# Side-chain swaps in a nanobody against a bacterial phosphatidylinositol kinase

The target was a bacterial phosphatidylinositol kinase, possibly just one domain of it. All structures and binding outcomes here were predicted, not measured, and may be mistaken.

Target sequence: MRSARILNHGQVAGLLEELLDGTFRFSYDPMYLASDKPPISLTLPKSEGPFVAPTLFPYFFGLLSEGSARELQVQTLNIDEDDTFGLLVATGEDTVGSVSIERLT

Starting nanobody: EVQLQESGGGLVQAGGSLRLSCAASGSLPDYGLAGWYRQAPGKQREVVAVILRDGTTRYVDSVKGRFTISRDNAKNTVYLQMNSLKPEDTAVYYCNVRREGNFGVQEWGKGTLVTVSS

This is the structural model for those sequences.
């Protein structure tokens, strides 16, 4: 199981998990839920959660590099191109828009 | 829709304690998130403490170790135990609940004043 903290404008927004069976789970941080900040995606509304999906959520998938940039990451970082969690963490350590991703496990 | 009524505010000396109560007019278990917020004069309302339906709690750093949020679903009441009060805790305290499944649907109490004198 792998997990990452999702930050928005430097504030913890939630936790993204890849479970042992390869499914993904996302939960908002309770303080983020109580704030006036918008949801990180219209498809991930602010609720108690968790959200569960068989593949990486579309919002996070959209943060991944595409085309030749993604191919370069796969080659230079030795990450399987199907390892969307690994690619997300590798790319997301630098801020993508207002969002950053901090690997926990 | 529930109505929320706060009580337990008042004037207290620094270092003292107060217990705030927030009585809901309906079924509190229908709400996935309950919380206490405060607004000091001239400042924006800020979150103080929250409790999820599953009992998970979170606190703003300035109150950790001093304040405890709890909920009693049988009594439809949310509590805030405030210990070691400081003058900077002076504010109007508001109770808030958010509907399970859609935290955009929320209800606010009218507030209760807490004044901490030095």
């Amino acid at each position: 199981m792998r997990s990452a903290r999702i930050l928005n404008h430097g504030q913890v927004a939630g936790l993204l998990e890849e479970l042992l069976d390869g499914t993904f789970r996302f939960s908002y941080d309770p303080m983020y839920l109580a704030s006036d900040k918008p949801p990180i995606s219209l498809t991930l509304p602010k609720s108690e959660g968790p959200f569960v999906a068989p593949t990486l959520f579309p919002y996070f998938f959209g943060l991944l590099s595409e085309g030749s940039a993604r191919e370069l990451q796969v080659q230079t970082l030795n990450i399987d191109e199907d390892d969307t969690f690994g690619l997300l963490v590798a790319t997301g350590e630098d801020t993508v828009g207002s969002v950053s991703i901090e690997r926990l496990t | 829709e529930v109505q929320l009524q706060e009580s337990g505010g008042g004037l207290v000396q620094a270092g003292g304690s107060l217990r705030l109560s927030c009585a809901a007019s309906g079924s509190l278990p229908d709400y996935g998130l309950a919380g206490w917020y405060r607004q000091a004069p001239g400042k924006q309302r800020e979150v103080v403490a929250v409790i999820l339906r599953d009992g998970t709690t979170r606190y703003v750093d300035s109150v950790k170790g001093r304040f405890t949020i709890s909920r009693d679903n049988a009594k439809n009441t949310v509590y805030l135990q405030m210990n070691s009060l400081k003058p900077e805790d002076t504010a109007v305290y508001y109770c808030n609940v958010r509907r399970e499944g859609n935290f955009g649907v929320q209800e606010w109490g009218k507030g209760t004043l807490v004044t901490v004198s030095s």

Residues were numbered sequentially along each chain, without an antibody numbering scheme. The nanobody sat against a short target helix and nearby loops. Its framework Val47 and CDR2 residues Val50, Leu52 and Arg58 together covered target Pro30 and Met31. Binder Leu33, in CDR1, rested on target Leu33 and Ala34, while binder Tyr37 and Arg98 hydrogen-bonded to that alanine's backbone. In CDR3, Phe103 lay along target Lys46 to Glu48. Two binder acids, Asp54 and Glu100, stood near the like-charged target Glu48.

Each mutant was made from and compared with the reference, the best design up to that point.

## Mutant 1

Leu52 to Pro with Arg53 to His, both in CDR2, gave a predicted loss. Proline kept leucine's contact with target Pro30 and added Glu48, which His53 engaged more closely than arginine had. The added contacts did not explain the loss; proline may have strained the loop.

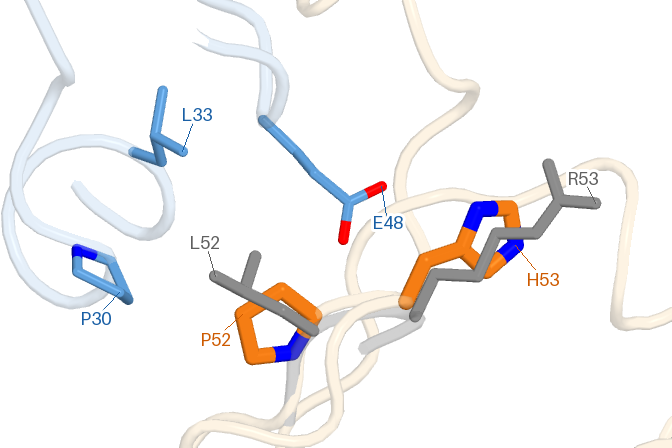
Leu52 to Pro and Arg53 to His near target Pro30, Leu33 and Glu48, with old side chains gray, new ones orange and target residues blue. Each close-up shows one of several predicted models, with close polar atoms joined by dashes; only those that persist from model to model count as bonds in the text.

## Mutant 2

Val50 to Trp was far inferior by the score. Valine had fitted against target Pro30 and Met31, whereas the mutant could not be placed reliably. The indole ring was probably too bulky for the space beside the helix.

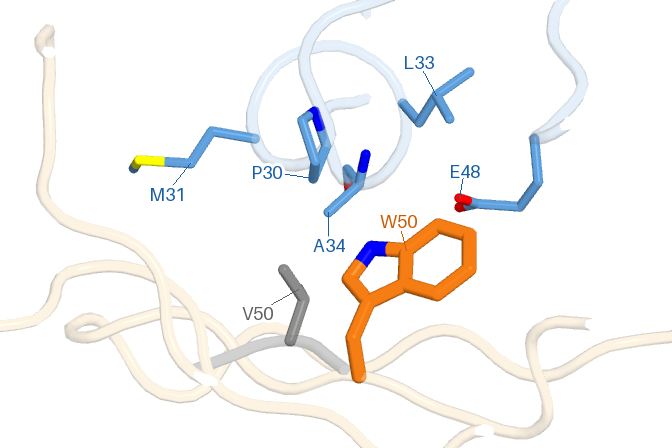
Val50 to Trp near target Pro30, Met31 and Ala34.

## Mutant 3

Arg58 to Asp brought a predicted gain and became the reference. Both side chains lay against target Pro30 and Met31, but aspartate put a negative charge near target Asp29. Charge pairing therefore did not explain the gain; perhaps the shorter side chain fitted better.

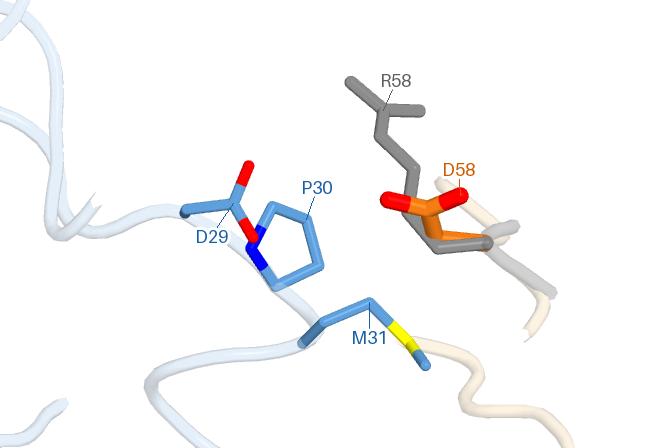
Arg58 to Asp beside target Asp29, Pro30 and Met31.

## Mutant 4

Tyr59 to Phe with Arg98 to Leu produced a large predicted loss and no dependable pose. Tyr59 had only grazed target Met31, while Arg98, in CDR3, had hydrogen-bonded to the backbone of target Ala34. Leucine's side chain cannot do that, making it the likelier cause.

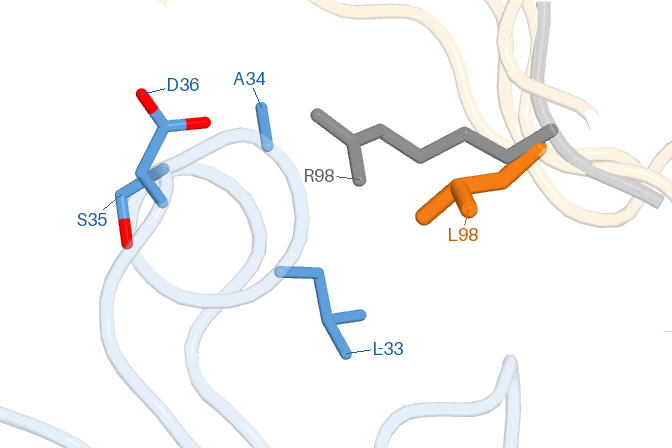
Arg98 to Leu, overlaid on the earlier pose, near target Ala34, Ser35 and Asp36.

## Mutant 5

Tyr59 to Trp with Gly101 to His left the score about level. Trp59 stayed marginal to target Met31. In CDR3, His101 kept the backbone hydrogen bond to target Glu48 and added another, without evident benefit. Neither swap was kept.

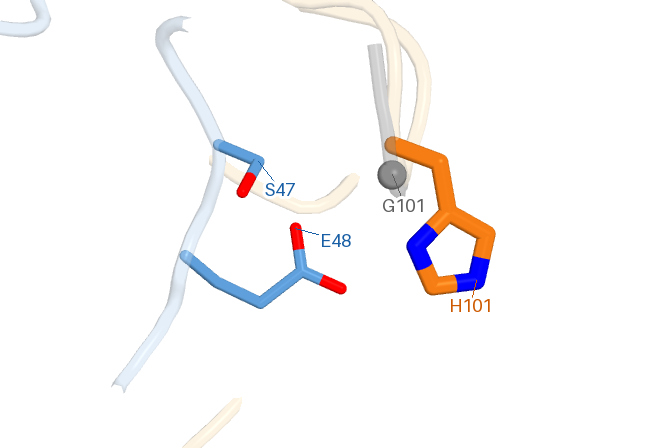
Gly101 to His beside target Ser47 and Glu48.

## Mutant 6

Val50 to Tyr with Asp58 to Asn scored as far inferior. Both original residues had touched target Pro30 and Met31, and now no trustworthy pose emerged. Crowding by an aromatic ring at position 50 was again plausible, although Asn58 may have contributed.

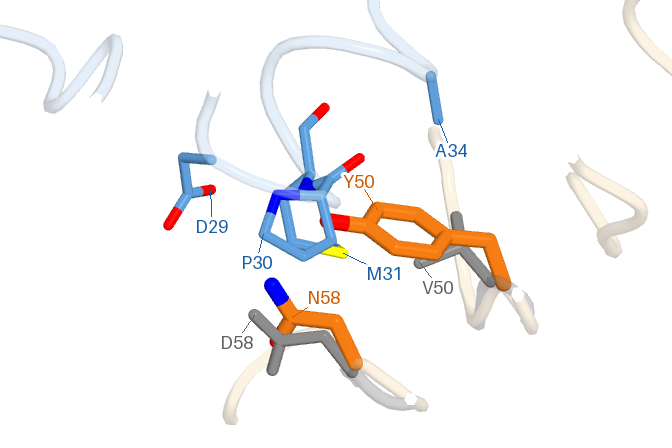
Val50 to Tyr and Asp58 to Asn, overlaid on the earlier pose, near target Asp29, Pro30 and Met31.

## Mutant 7

Leu33 to Ile with Asp54 to Gly was superior by the score, and both swaps were carried forward. Ile33 retained contact with target Leu33 and Ala34. Asp54 had lacked a steady partner, whereas Gly54 hydrogen-bonded through its backbone to target Glu48.

Binder Leu52 gained contact with target Pro30 and Leu33, and binder Arg98 bonded to the backbone of target Ser35, while binder Phe103 released target Leu33 and Lys46. Removing an acid near Glu48 may have helped, but neither swap was tested alone.

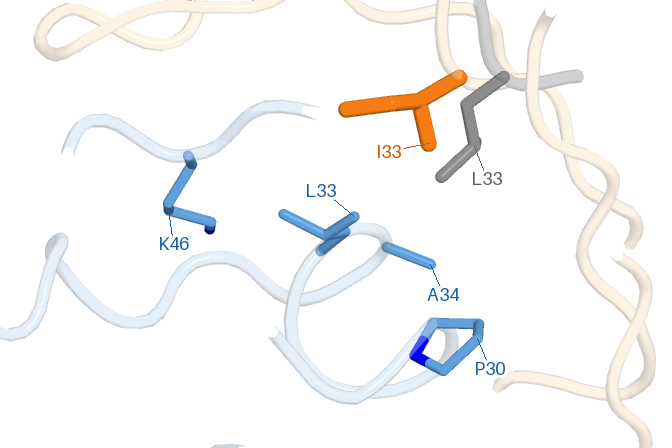
Leu33 to Ile near target Pro30, Leu33 and Ala34.

## Mutant 8

Ile33 to Pro with Leu52 to Arg caused a large predicted loss. Both old side chains had leaned on target Leu33, and the mutant had no credible placement. Proline may have distorted CDR1, or arginine may have forced a charge into a nonpolar patch.

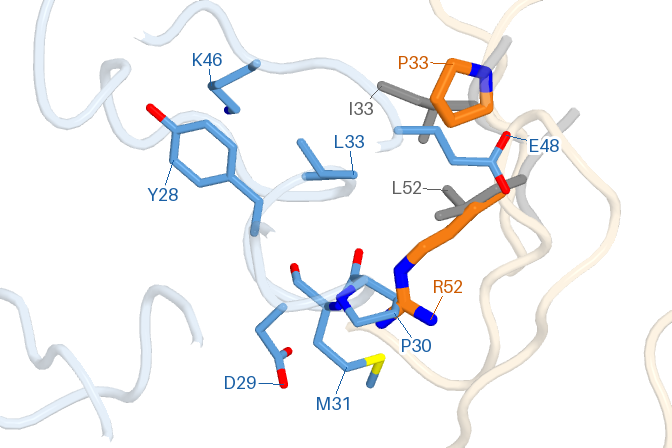
Ile33 to Pro and Leu52 to Arg, overlaid on the earlier pose, near target Pro30, Leu33 and Glu48.

## Mutant 9

Asn102 to Asp, in CDR3, made little predicted difference and was not adopted. Asparagine had touched target Pro39, Leu42 and Pro45 and bonded to the Leu42 backbone. Aspartate held no lasting contact, suggesting that those interactions were dispensable.

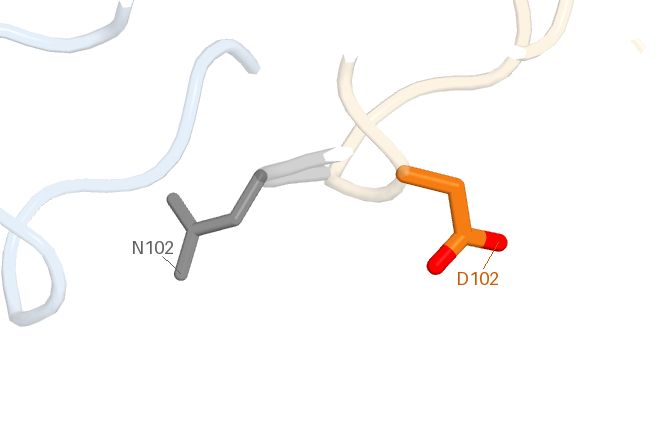
Asn102 to Asp, with the old binder overlaid on the new pose.

## Mutant 10

Gly32 to Leu, in CDR1, scored about even, so the reference stayed. Where glycine had no regular partner, leucine reached target Leu33, Ser47 and Glu48. However, binder Val50 and Arg98 lost packing against target Ala34, and binder Glu100 against target Ser47, possibly cancelling any benefit.

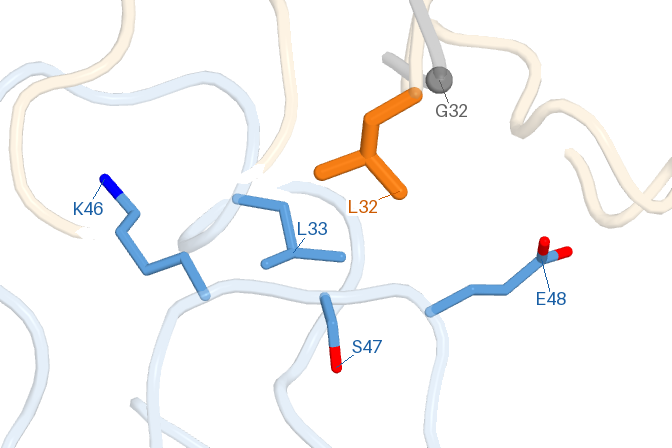
Gly32 to Leu near target Leu33, Ser47 and Glu48.

## Mutant 11

Leu52 to Lys with Tyr59 to Phe was far inferior by the score. Lysine preserved leucine's contacts and added hydrogen bonds to the backbone of target Tyr28 and Glu48, while Phe59 remained peripheral. Binder Arg53 gained a salt bridge to target Glu48, though binder Gln106 lost its bond to target Asp36. The contacts explained little; partly burying lysine's charge may have been costly.

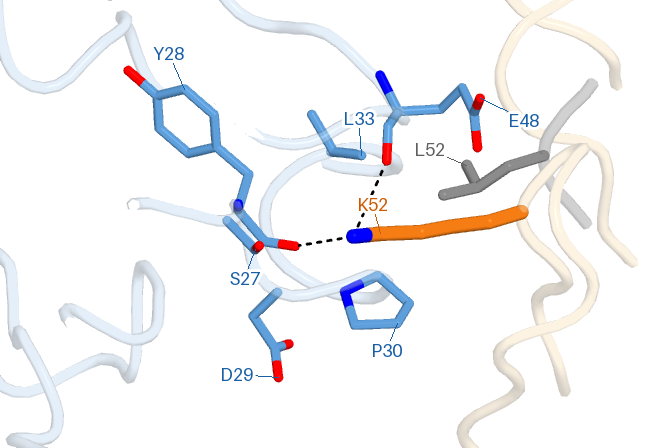
Leu52 to Lys near target Tyr28, Pro30, Leu33 and Glu48.

## Mutant 12

Asp58 to Leu led to a large predicted loss. Aspartate's nonpolar neighbours, target Pro30 and Met31, might have seemed suited to leucine, yet no reliable pose was found. Since arginine had also supported a pose, this position possibly needed a polar or charged end.

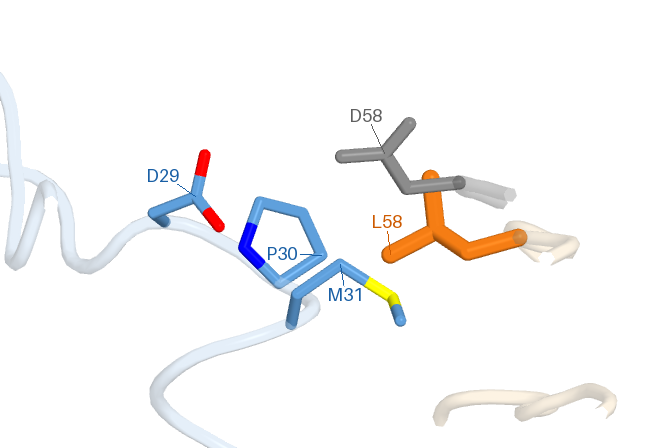
Asp58 to Leu beside target Asp29, Pro30 and Met31.

## Mutant 13

Leu52 to Ile with Asn102 to Lys was roughly neutral by the score and was set aside. Ile52 lost target Pro30 but kept Leu33 and Glu48, and Lys102 gave up asparagine's loop contacts. A similar aliphatic residue thus seemed acceptable at position 52.

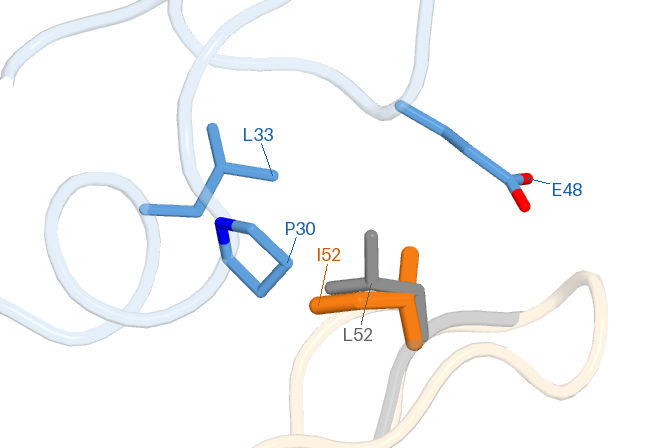
Leu52 to Ile near target Pro30, Leu33 and Glu48.

## Mutant 14

Leu52 to Lys with Asn102 to Phe yielded a predicted loss. The pose changed: Lys52 left the helix and sat near the like-charged target Arg2, while Phe102 met target Pro58, Phe61 and Gly62. Either swap could have driven the move.

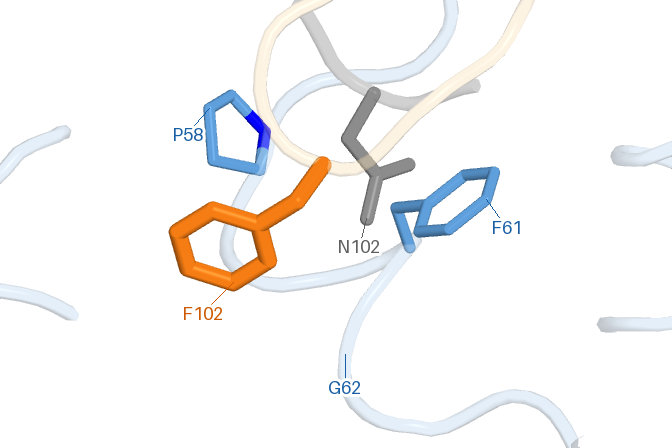
Asn102 to Phe near target Pro58, Phe61 and Gly62, with the old binder overlaid on the new pose.

## Mutant 15

Tyr59 to Ile left the prediction essentially unchanged and was not retained. Both side chains merely brushed target Met31, so this CDR2 position appeared to contribute little.

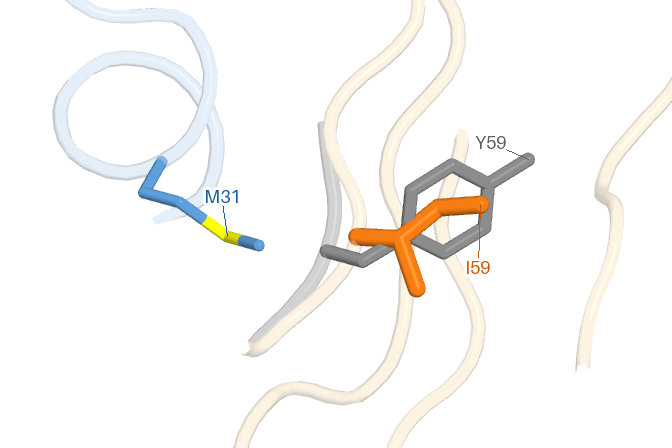
Tyr59 to Ile beside target Met31.

## Mutant 16

Gly32 to Leu with Ile33 to Leu delivered a predicted gain and became the reference. Leu32 again reached target Leu33, Ser47 and Glu48, and the restored binder Leu33 kept isoleucine's partners. Binder Tyr37 gained packing against target Ala34, while binder Glu100 lost both a hydrogen bond and a like-charge approach to target Glu48. Because Leu32 had been neutral beside Ile33 in mutant 10, the adjacent leucines apparently fitted better together.

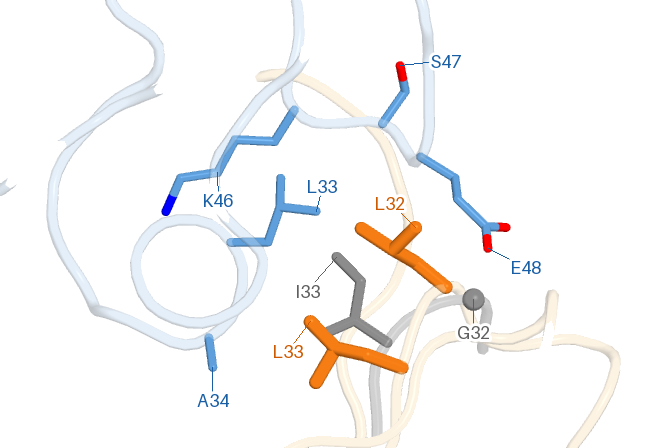
Gly32 to Leu and Ile33 to Leu near target Leu33, Ala34, Ser47 and Glu48.

## Mutant 17

Leu33 to Asn with Gly54 to Ala came out far inferior by the score. Asn33 scarcely reached target Leu33 and Ala34, and binder Tyr37 and Arg98 lost packing against that alanine. Ala54 kept the backbone bond to target Glu48, so the lost hydrophobic contact at position 33 seemed the likelier cause.

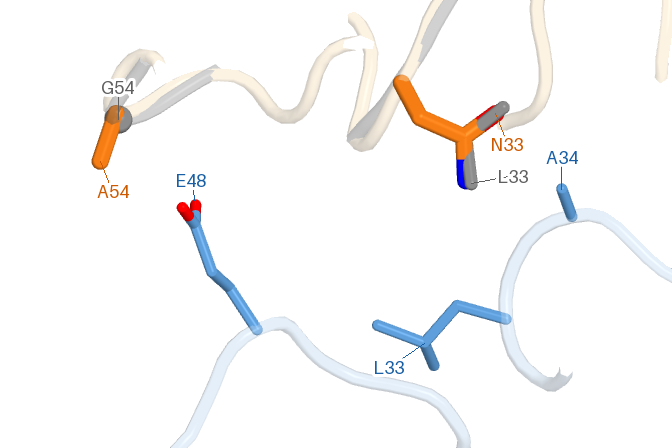
Leu33 to Asn and Gly54 to Ala near target Leu33, Ala34 and Glu48.

## Mutant 18

Leu52 to Tyr with Gln106 to Arg resulted in a large predicted loss. In an altered pose, Tyr52 met target Asp29 instead of Pro30, Leu33 and Glu48. CDR3 position 106 traded a hydrogen bond with target Asp36 for a salt bridge with Glu48. The new polar pairs apparently could not replace the original fit.

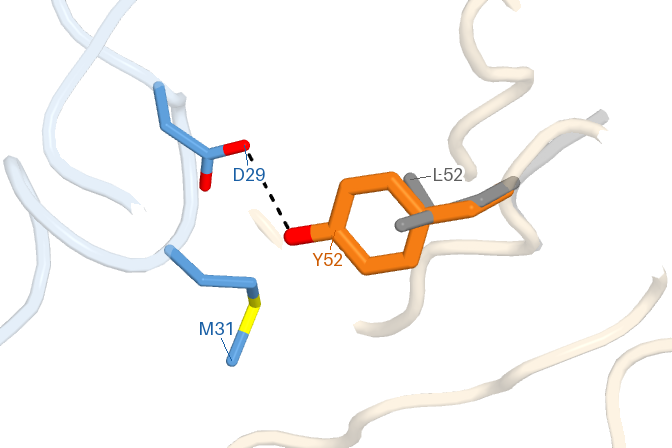
Leu52 to Tyr near target Asp29 and Met31, with the old binder overlaid on the new pose.

## Mutant 19

Leu32 to Asp with Arg98 to Gly gave a large predicted loss. Asp32 replaced leucine's packing with a negative charge near target Glu48. Gly98 forfeited arginine's bonds to the backbone of target Ala34 and Ser35 and its salt bridge with Asp36. Both swaps plausibly hurt.

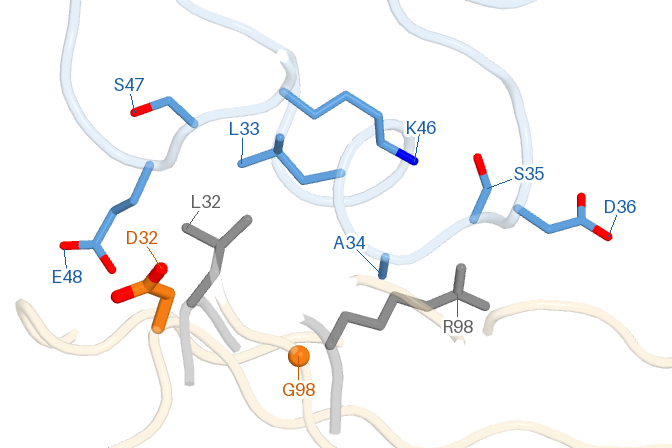
Leu32 to Asp and Arg98 to Gly near target Ala34, Ser35, Asp36 and Glu48.

## The final design

Mutant 16 was the best overall, far superior to the start by the score and with a confidently predicted interface. Its net swaps were Gly32 to Leu, Asp54 to Gly and Arg58 to Asp.

Final sequence: EVQLQESGGGLVQAGGSLRLSCAASGSLPDYLLAGWYRQAPGKQREVVAVILRGGTTDYVDSVKGRFTISRDNAKNTVYLQMNSLKPEDTAVYYCNVRREGNFGVQEWGKGTLVTVSS

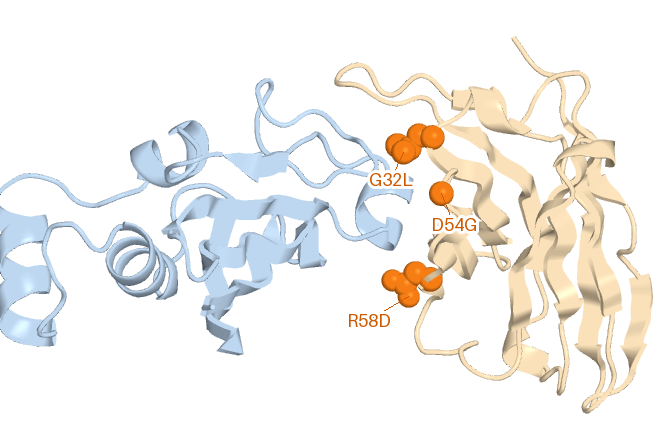
The final complex, with the target pale blue, the binder pale orange and side chains that differ from the start as orange spheres.

## What this target wanted from a binder

The predictions favored aliphatic side chains around the target helix from Pro30 to Ala34: leucines at binder positions 32 and 33, a compact valine at 50, and leucine or isoleucine at 52. Binder Tyr37 and Arg98 supplied hydrogen bonds to the target backbone, and binder Arg98 and Gln106 engaged target Asp36. Aspartate was preferred at binder position 58, and glycine at 54 accompanied a gain. Binder positions 59, 101 and 102 appeared more tolerant.

The predictions disfavored tryptophan at binder position 50 and leucine at 58. Paired swaps also argued, less directly, against tyrosine at 50; proline, tyrosine or positive charge at 52; proline or asparagine at 33; an acid at 32; and removal of Arg98. Extra hydrogen bonds and salt bridges were no assurance of a predicted gain, and a close nonpolar fit against the helix appeared to matter more.